# Mutating a minibinder against cell division protein ZapB

Target, ZapB from Gemmatimonadota: MSVYHYERPDQKAMADLEQLLHHLAEELAGWRRRTLKAEAELQEVRANGGVLAGPELNQSRQRVIELEMENQALRQRIDGAKERLKALTGRITFMEQHGGGNAA

Starting minibinder: MKKKKKKKKKKRRKILKRFRKRAKKKKFSKIPEYIELLKEFVKASGELSPDDIIEILEAVFEILVIAARSGKKDPQNDRVMDLLLELLDILKDL

The predicted pose of the binder on its target:
């Protein structure tokens, strides 16, 4: 058994960072599922409401309004993040084009 | 209870403040500390919103910039950059 089987703190830290990024990928997949489910649910309620009358139609219309508000809120959160995404992408592109790590 | 939610949000904000303050010093030897703060943020957050995720990705990029300035070529850094770029693509299509 070898006693030099150890990971340097900086190597372990970067491995932890890789793990964190994989976790973020799982979180993003969850958000994608959530948006797809919200859109599918909205479509379903709209389709079912076409055969309703009276109080049931009013309840269906209220549910549509609720789902539309939820979907809009999801979109607004995502759209807000996309502005920061654009800026981050630009910073990464600049770093890649200028060889990253030039001493200045 | 709504008290728990408020405390959680306040704790998250304090962790990010500490990260930003310390990462501004751009010290290569402090990269493990920067990463530990990000792990604390994720743990304190529970569910991560798209805003939270992009904030973490911005922080990861800052760490990669610090690592790149050291002049060391490390395949581990390249893998982290590749993952970062993949996540940005996923976010773009969200």
């Amino acid at each position: 058994m070898s006693v030099y089987h150890y990971e340097r703190p900086d190597q372990k830290a970067m491995a932890d960072l890789e793990q964190l990024l994989h976790h973020l990928a799982e979180e993003l997949a969850g958000w994608r599922r959530r948006t797809l489910k919200a859109e599918a649910e909205l479509q379903e309620v709209r389709a079912n409401g076409g055969v309703l009358a009276g109080p049931e139609l009013n309840q269906s219309r209220q549910r549509v309004i609720e789902l539309e508000m939820e979907n809009q809120a999801l979109r607004q959160r995502i759209d807000g993040a996309k502005e920061r995404l654009k800026a981050l992408t630009g910073r990464i592109t600049f770093m890649e084009q200028h060889g990253g790590g030039n001493a200045a | 209870m709504k008290k728990k939610k408020k405390k959680k949000k306040k704790k998250r904000r304090k962790i990010l403040k500490r990260f930003r303050k310390r990462a501004k010093k751009k010290k290569f030897s402090k990269i493990p500390e920067y990463i530990e703060l990000l792990k604390e943020f994720v743990k304190a957050s529970g569910e991560l919103s798209p805003d939270d995720i992009i904030e973490i990705l911005e922080a990861v990029f800052e760490i990669l910039v610090i690592a790149a300035r050291s002049g060391k070529k490390d395949p581990q850094n390249d893998r982290v950059m590749d993952l970062l770029l993949e996540l940005l693509d996923i976010l773009k299509d969200l």

All structures and binding outcomes here are computed predictions, not measurements.

## 1. L87V

Q: Does L87V improve or worsen predicted binding?

A: It improves it. In the binder's fourth helix, L87 touches target L21, L24, A25 and L28. Valine keeps only L21, while binder I90 gains target A25, so a smaller side chain may let the helix settle better. This variant becomes the running best.

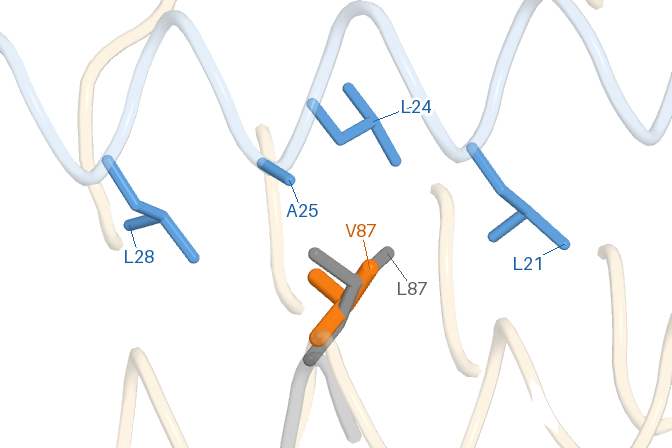
L87V, with the old side chain gray, the new one orange, and target L21, L24, A25 and L28 blue. The close-ups each come from a single predicted structure, whose polar contacts are dashed; the description keeps to bonds found in a majority of the models.

## 2. L91Q

Q: Does modelled binding survive L91Q intact?

A: No, it weakens sharply. Binder L91, in helix 4, lies against target L28 and L85. Glutamine keeps L28 but trades L85 for I78, and its polar amide probably suits this greasy patch poorly.

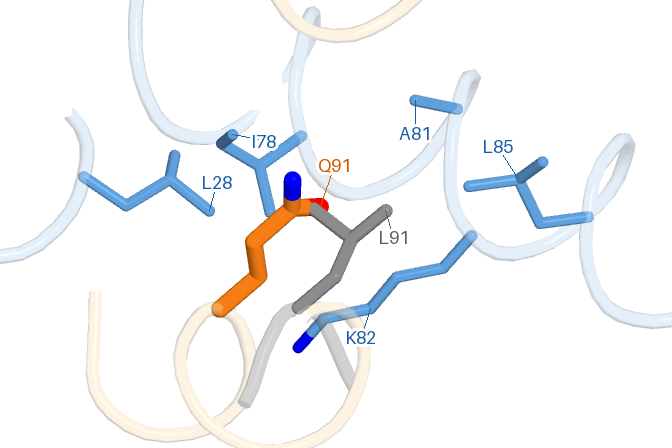
L91Q beside target L28, I78 and L85.

## 3. K73F

Q: Does K73F make this a weaker binder?

A: Yes, it is predicted to be much weaker. The loop lysine only grazes the target, whereas phenylalanine reaches target M14. Binder helix 2 loses contacts with target A13, M14 and L20, suggesting that the ring displaces existing packing.

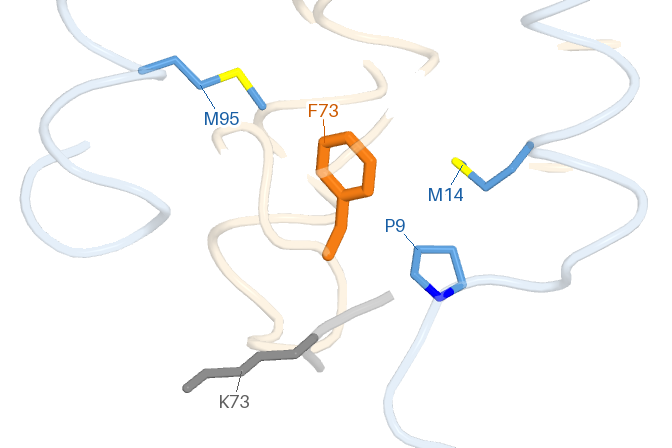
K73F near target P9, M14 and M95, with the old binder laid onto the new pose.

## 4. A68Q+K73R+L91K

Q: Verdict on A68Q+K73R+L91K?

A: Strongly detrimental in the prediction. Binder positions 68 and 73 remain peripheral, while K91 trades target L85 for I78, as glutamine does. A charge among hydrophobic residues is a plausible cause, though this variant does not isolate it.

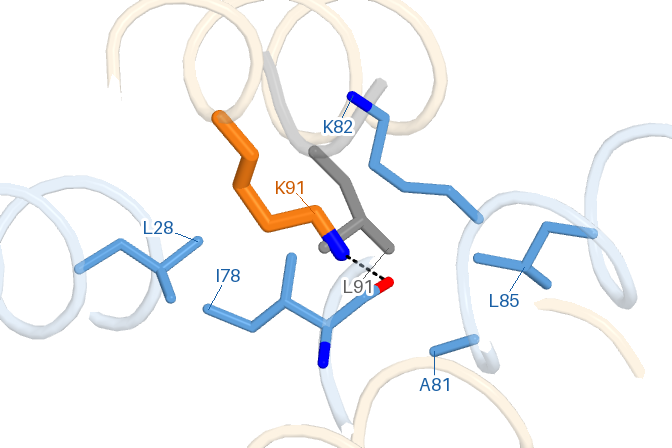
L91K beside target L28, I78 and L85.

## 5. L84Y

Q: Does L84Y improve or worsen binding?

A: Neither; the prediction looks neutral. Tyrosine in helix 4 keeps target I92 and adds L21, but binder V60 loses that same leucine, so gains and losses may cancel. The running best keeps L84.

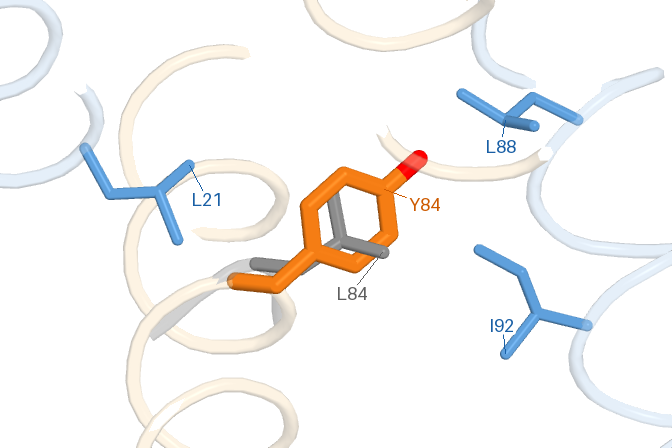
L84Y among target L21, L88 and I92.

## 6. E62Y

Q: Does predicted binding survive E62Y intact?

A: No, it weakens. Binder E62, in helix 3, forms a salt bridge with target R91, while tyrosine finds no lasting partner. A new bridge from binder K72 to target D10 apparently fails to compensate.

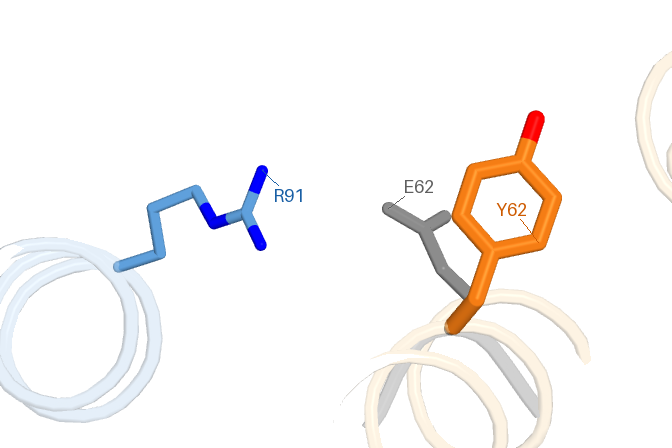
E62Y near target R91.

## 7. L94F

Q: Might L94F make the binder weaker?

A: Yes, weaker as modelled. The binder's terminal leucine nestles among target W31, R32 and I78. Phenylalanine leaves I78 and adds target L28, L74 and a backbone hydrogen bond to R75. Extra contacts need not mean a better fit.

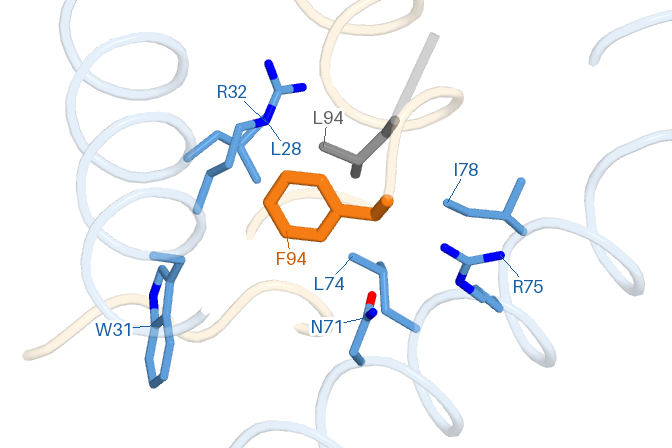
L94F among target L28, W31, R32, L74, R75 and I78.

## 8. L94R

Q: Verdict on L94R?

A: Predicted to be highly detrimental. Arginine gives up target W31, R32 and I78 without a stable replacement. Together with L94F, this suggests that the site prefers a hydrophobic side chain of moderate size.

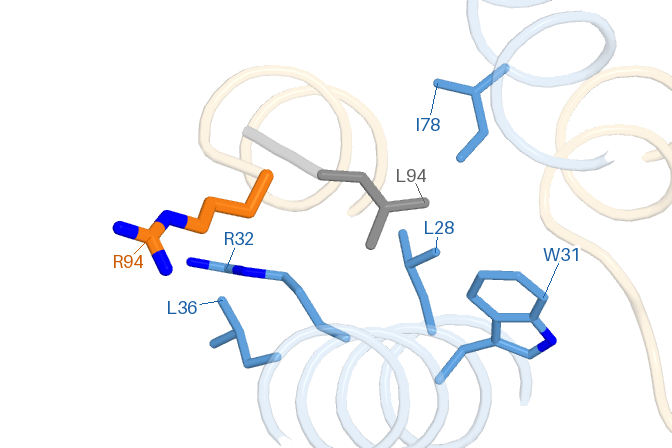
L94R near target W31, R32 and I78.

## 9. I53Y

Q: Does I53Y improve or worsen computed binding?

A: It worsens it greatly. Tyrosine in helix 3 retains target L24 and L28 and adds a hydrogen bond to E27. However, binder L48 loses its hold on target E27 and W31, so the larger ring may crowd that loop.

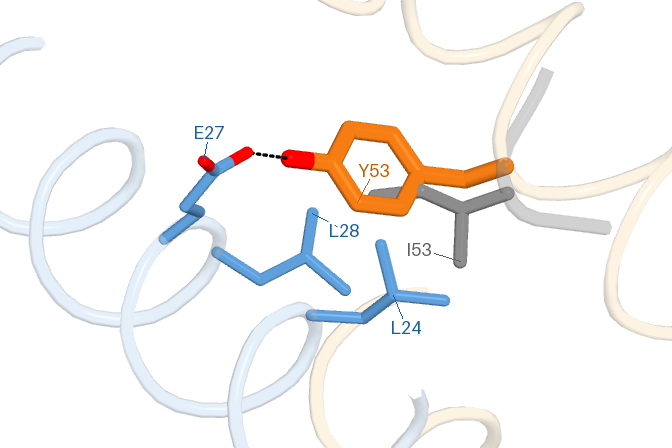
I53Y beside target L24, E27 and L28.

## 10. K73N

Q: Does binding survive K73N intact?

A: Yes, intact in the prediction. Lysine merely brushes target N102, and asparagine has no consistent contact, so this loop's charge seems dispensable. The running best keeps K73.

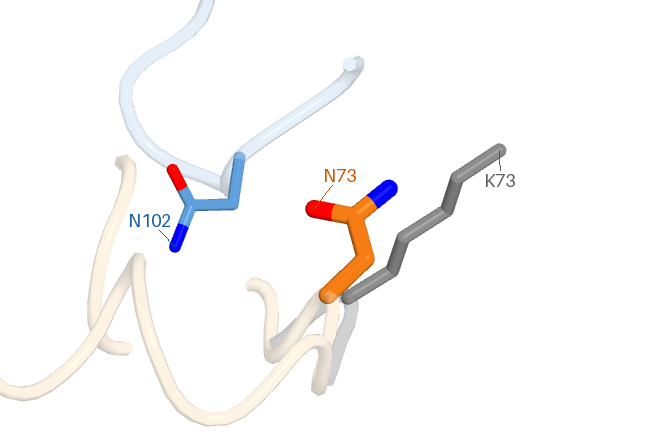
K73N near target N102.

## 11. I35L+D51E+V87I

Q: Does I35L+D51E+V87I make a weaker binder?

A: Yes, predicted binding falls. In helix 2, L35 exchanges target M14 for D16; in helix 3, E51 gains a salt bridge to target R77. Binder I87 takes over target A25 from binder I90. No single mutation can be blamed.

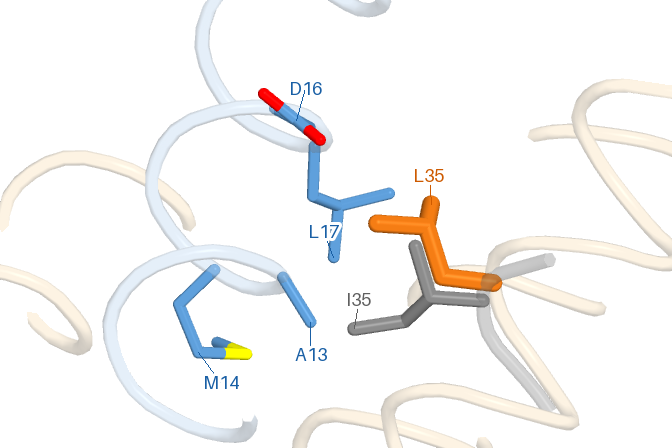
I35L beside target A13, M14, D16 and L17.

## 12. P50K

Q: Verdict on P50K?

A: Severely detrimental as modelled. Proline at the start of helix 3 rests against target W31 and I78. Lysine hardly engages the target, and binder L48 loses its backbone hydrogen bond to W31. Proline's rigidity may hold this corner in place.

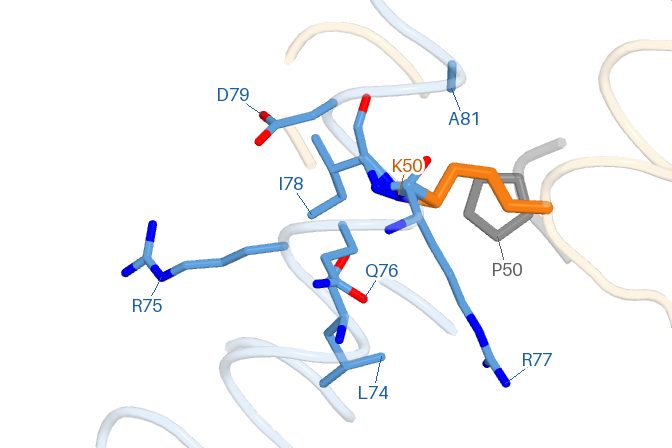
P50K near target L74 and I78.

## 13. L91F

Q: Does L91F improve or worsen predicted binding?

A: It improves it. Phenylalanine preserves contact with target L28 and L85 and adds A81. A larger nonpolar side chain plausibly fills the patch where glutamine fares badly. L91F joins L87V in the running best.

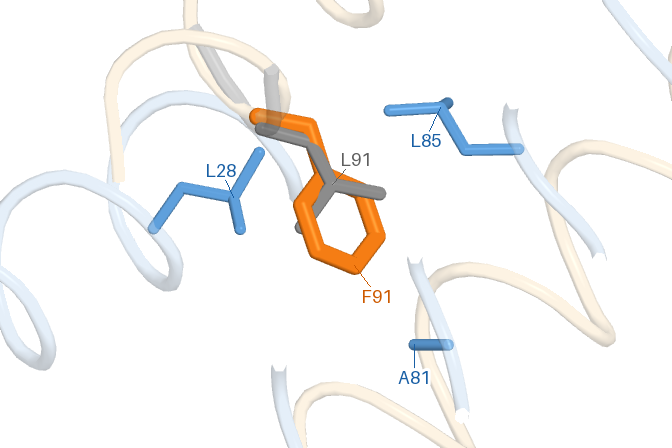
L91F among target L28, A81 and L85.

## 14. I31L+E47P+N77S

Q: Does binding survive I31L+E47P+N77S intact?

A: Yes, computed binding is about the same. The loop's P47 gives up target W31 and the salt bridge to R34, while binder positions 31 and 77 stay marginal. Gains elsewhere, including binder I63 against target L17, may compensate. The variant is not carried forward.

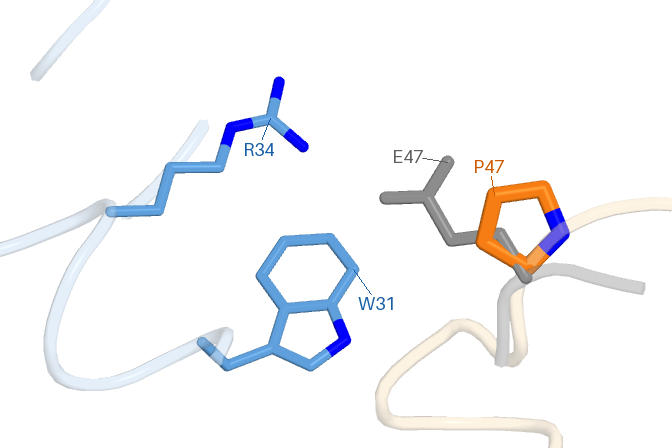
E47P near target W31 and R34.

## 15. I31M

Q: Might I31M make the binder weaker?

A: Not weaker, just equivalent in the prediction. Methionine in helix 2 reaches target M14, which isoleucine only skims, but binder I35 loses that contact, perhaps an even exchange. The running best is unchanged.

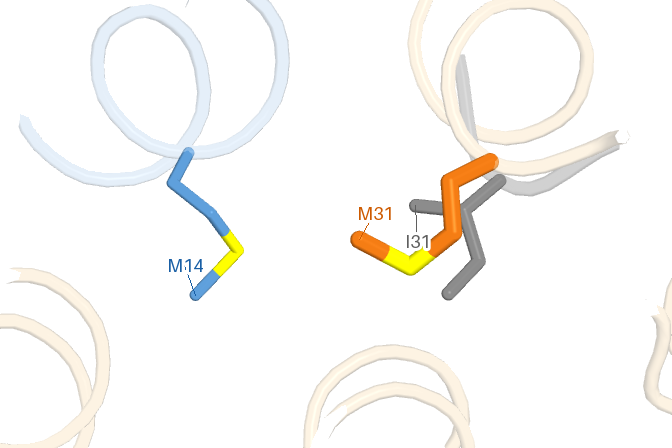
I31M beside target M14.

## 16. L48V+V87A+D93G

Q: Verdict on L48V+V87A+D93G?

A: Detrimental to predicted binding. Binder V48 loses target E27, A87 loses target L21, and G93 loses a backbone hydrogen bond to target R32. Shrinking all three probably leaves the interface underfilled, though their effects cannot be separated.

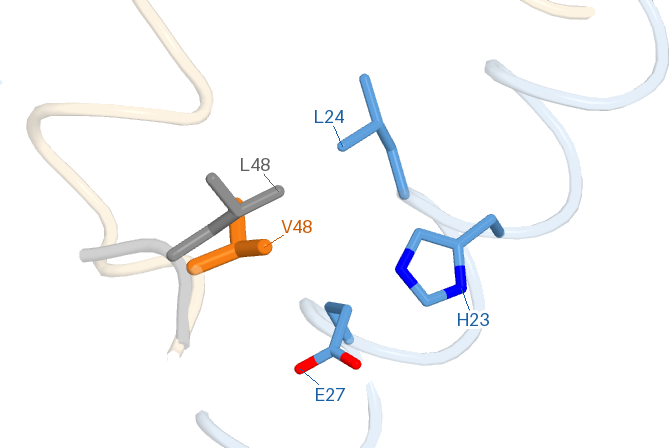
L48V near target H23, L24 and E27.

## 17. I54V+V60I+N77S

Q: Does I54V+V60I+N77S improve or worsen modelled binding?

A: It improves it. In helix 3, V54 keeps target R84 and L85 and adds A81, while I60 stays on target L17 and L21. Binder S77 remains peripheral. Elsewhere, binder D51 pairs with target R84, and binder I63 meets target L17. The helix may seat better, but credit belongs to the whole set, which enters the running best.

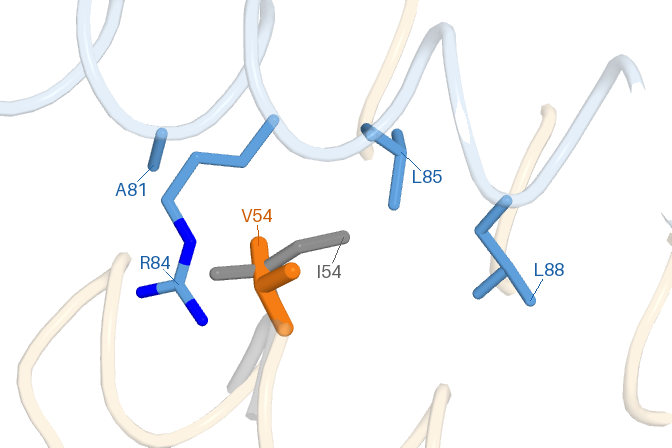
I54V beside target A81, R84, L85 and L88.

## 18. L85R

Q: Does binding survive L85R intact?

A: Yes, it is predicted to hold steady. The binder's leucine in helix 4 scarcely reaches target I92 and E96. Arginine contacts both, forming a salt bridge with E96 and a hydrogen bond to target T93. These contacts do not explain the lack of gain, and the mutation is not kept.

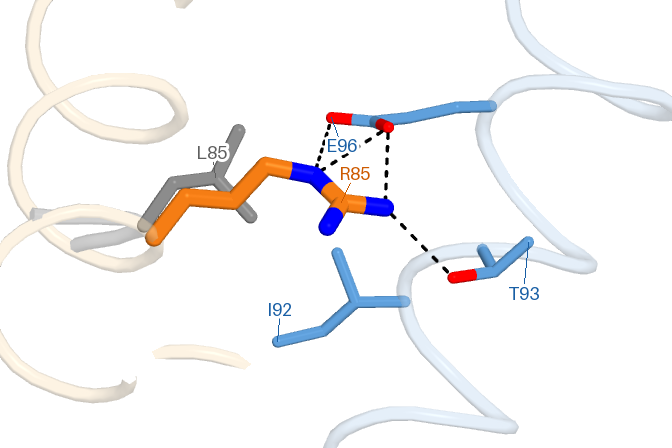
L85R beside target I92, T93 and E96.

## The resulting design

The overall best is variant 17, carrying I54V+V60I+N77S+L87V+L91F. It is predicted to bind far better than the start, with a confidently modelled interface.

Its sequence: MKKKKKKKKKKRRKILKRFRKRAKKKKFSKIPEYIELLKEFVKASGELSPDDIVEILEAIFEILVIAARSGKKDPQSDRVMDLLLEVLDIFKDL

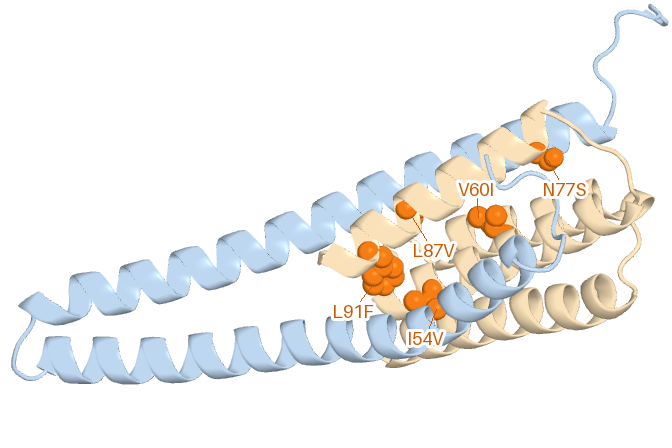
The final complex, with the target pale blue, the binder pale orange and the mutated side chains as orange spheres.

## What ZapB wants from a binder

The predictions favor carefully sized hydrophobic side chains along binder helices 3 and 4, facing target L17, L21, L24, L28, A81 and L85. The clearest preferences are valine at binder position 87 and phenylalanine at 91. Binder V54 and I60 are supported only as a set with S77.

Around target L28, W31 and I78, they favor keeping binder P50, I53 and L94, along with the backbone hydrogen bond from binder L48. Acidic binder residues complement target R84, and glutamate is preferred to tyrosine at 62, although its bridge to target R91 is absent from the final model.

They argue against polar or charged side chains at binder position 91, arginine at 94, lysine at 50, and aromatic rings at 53, 73 or 94. An added contact alone is a poor guide, especially when neighboring packing is lost.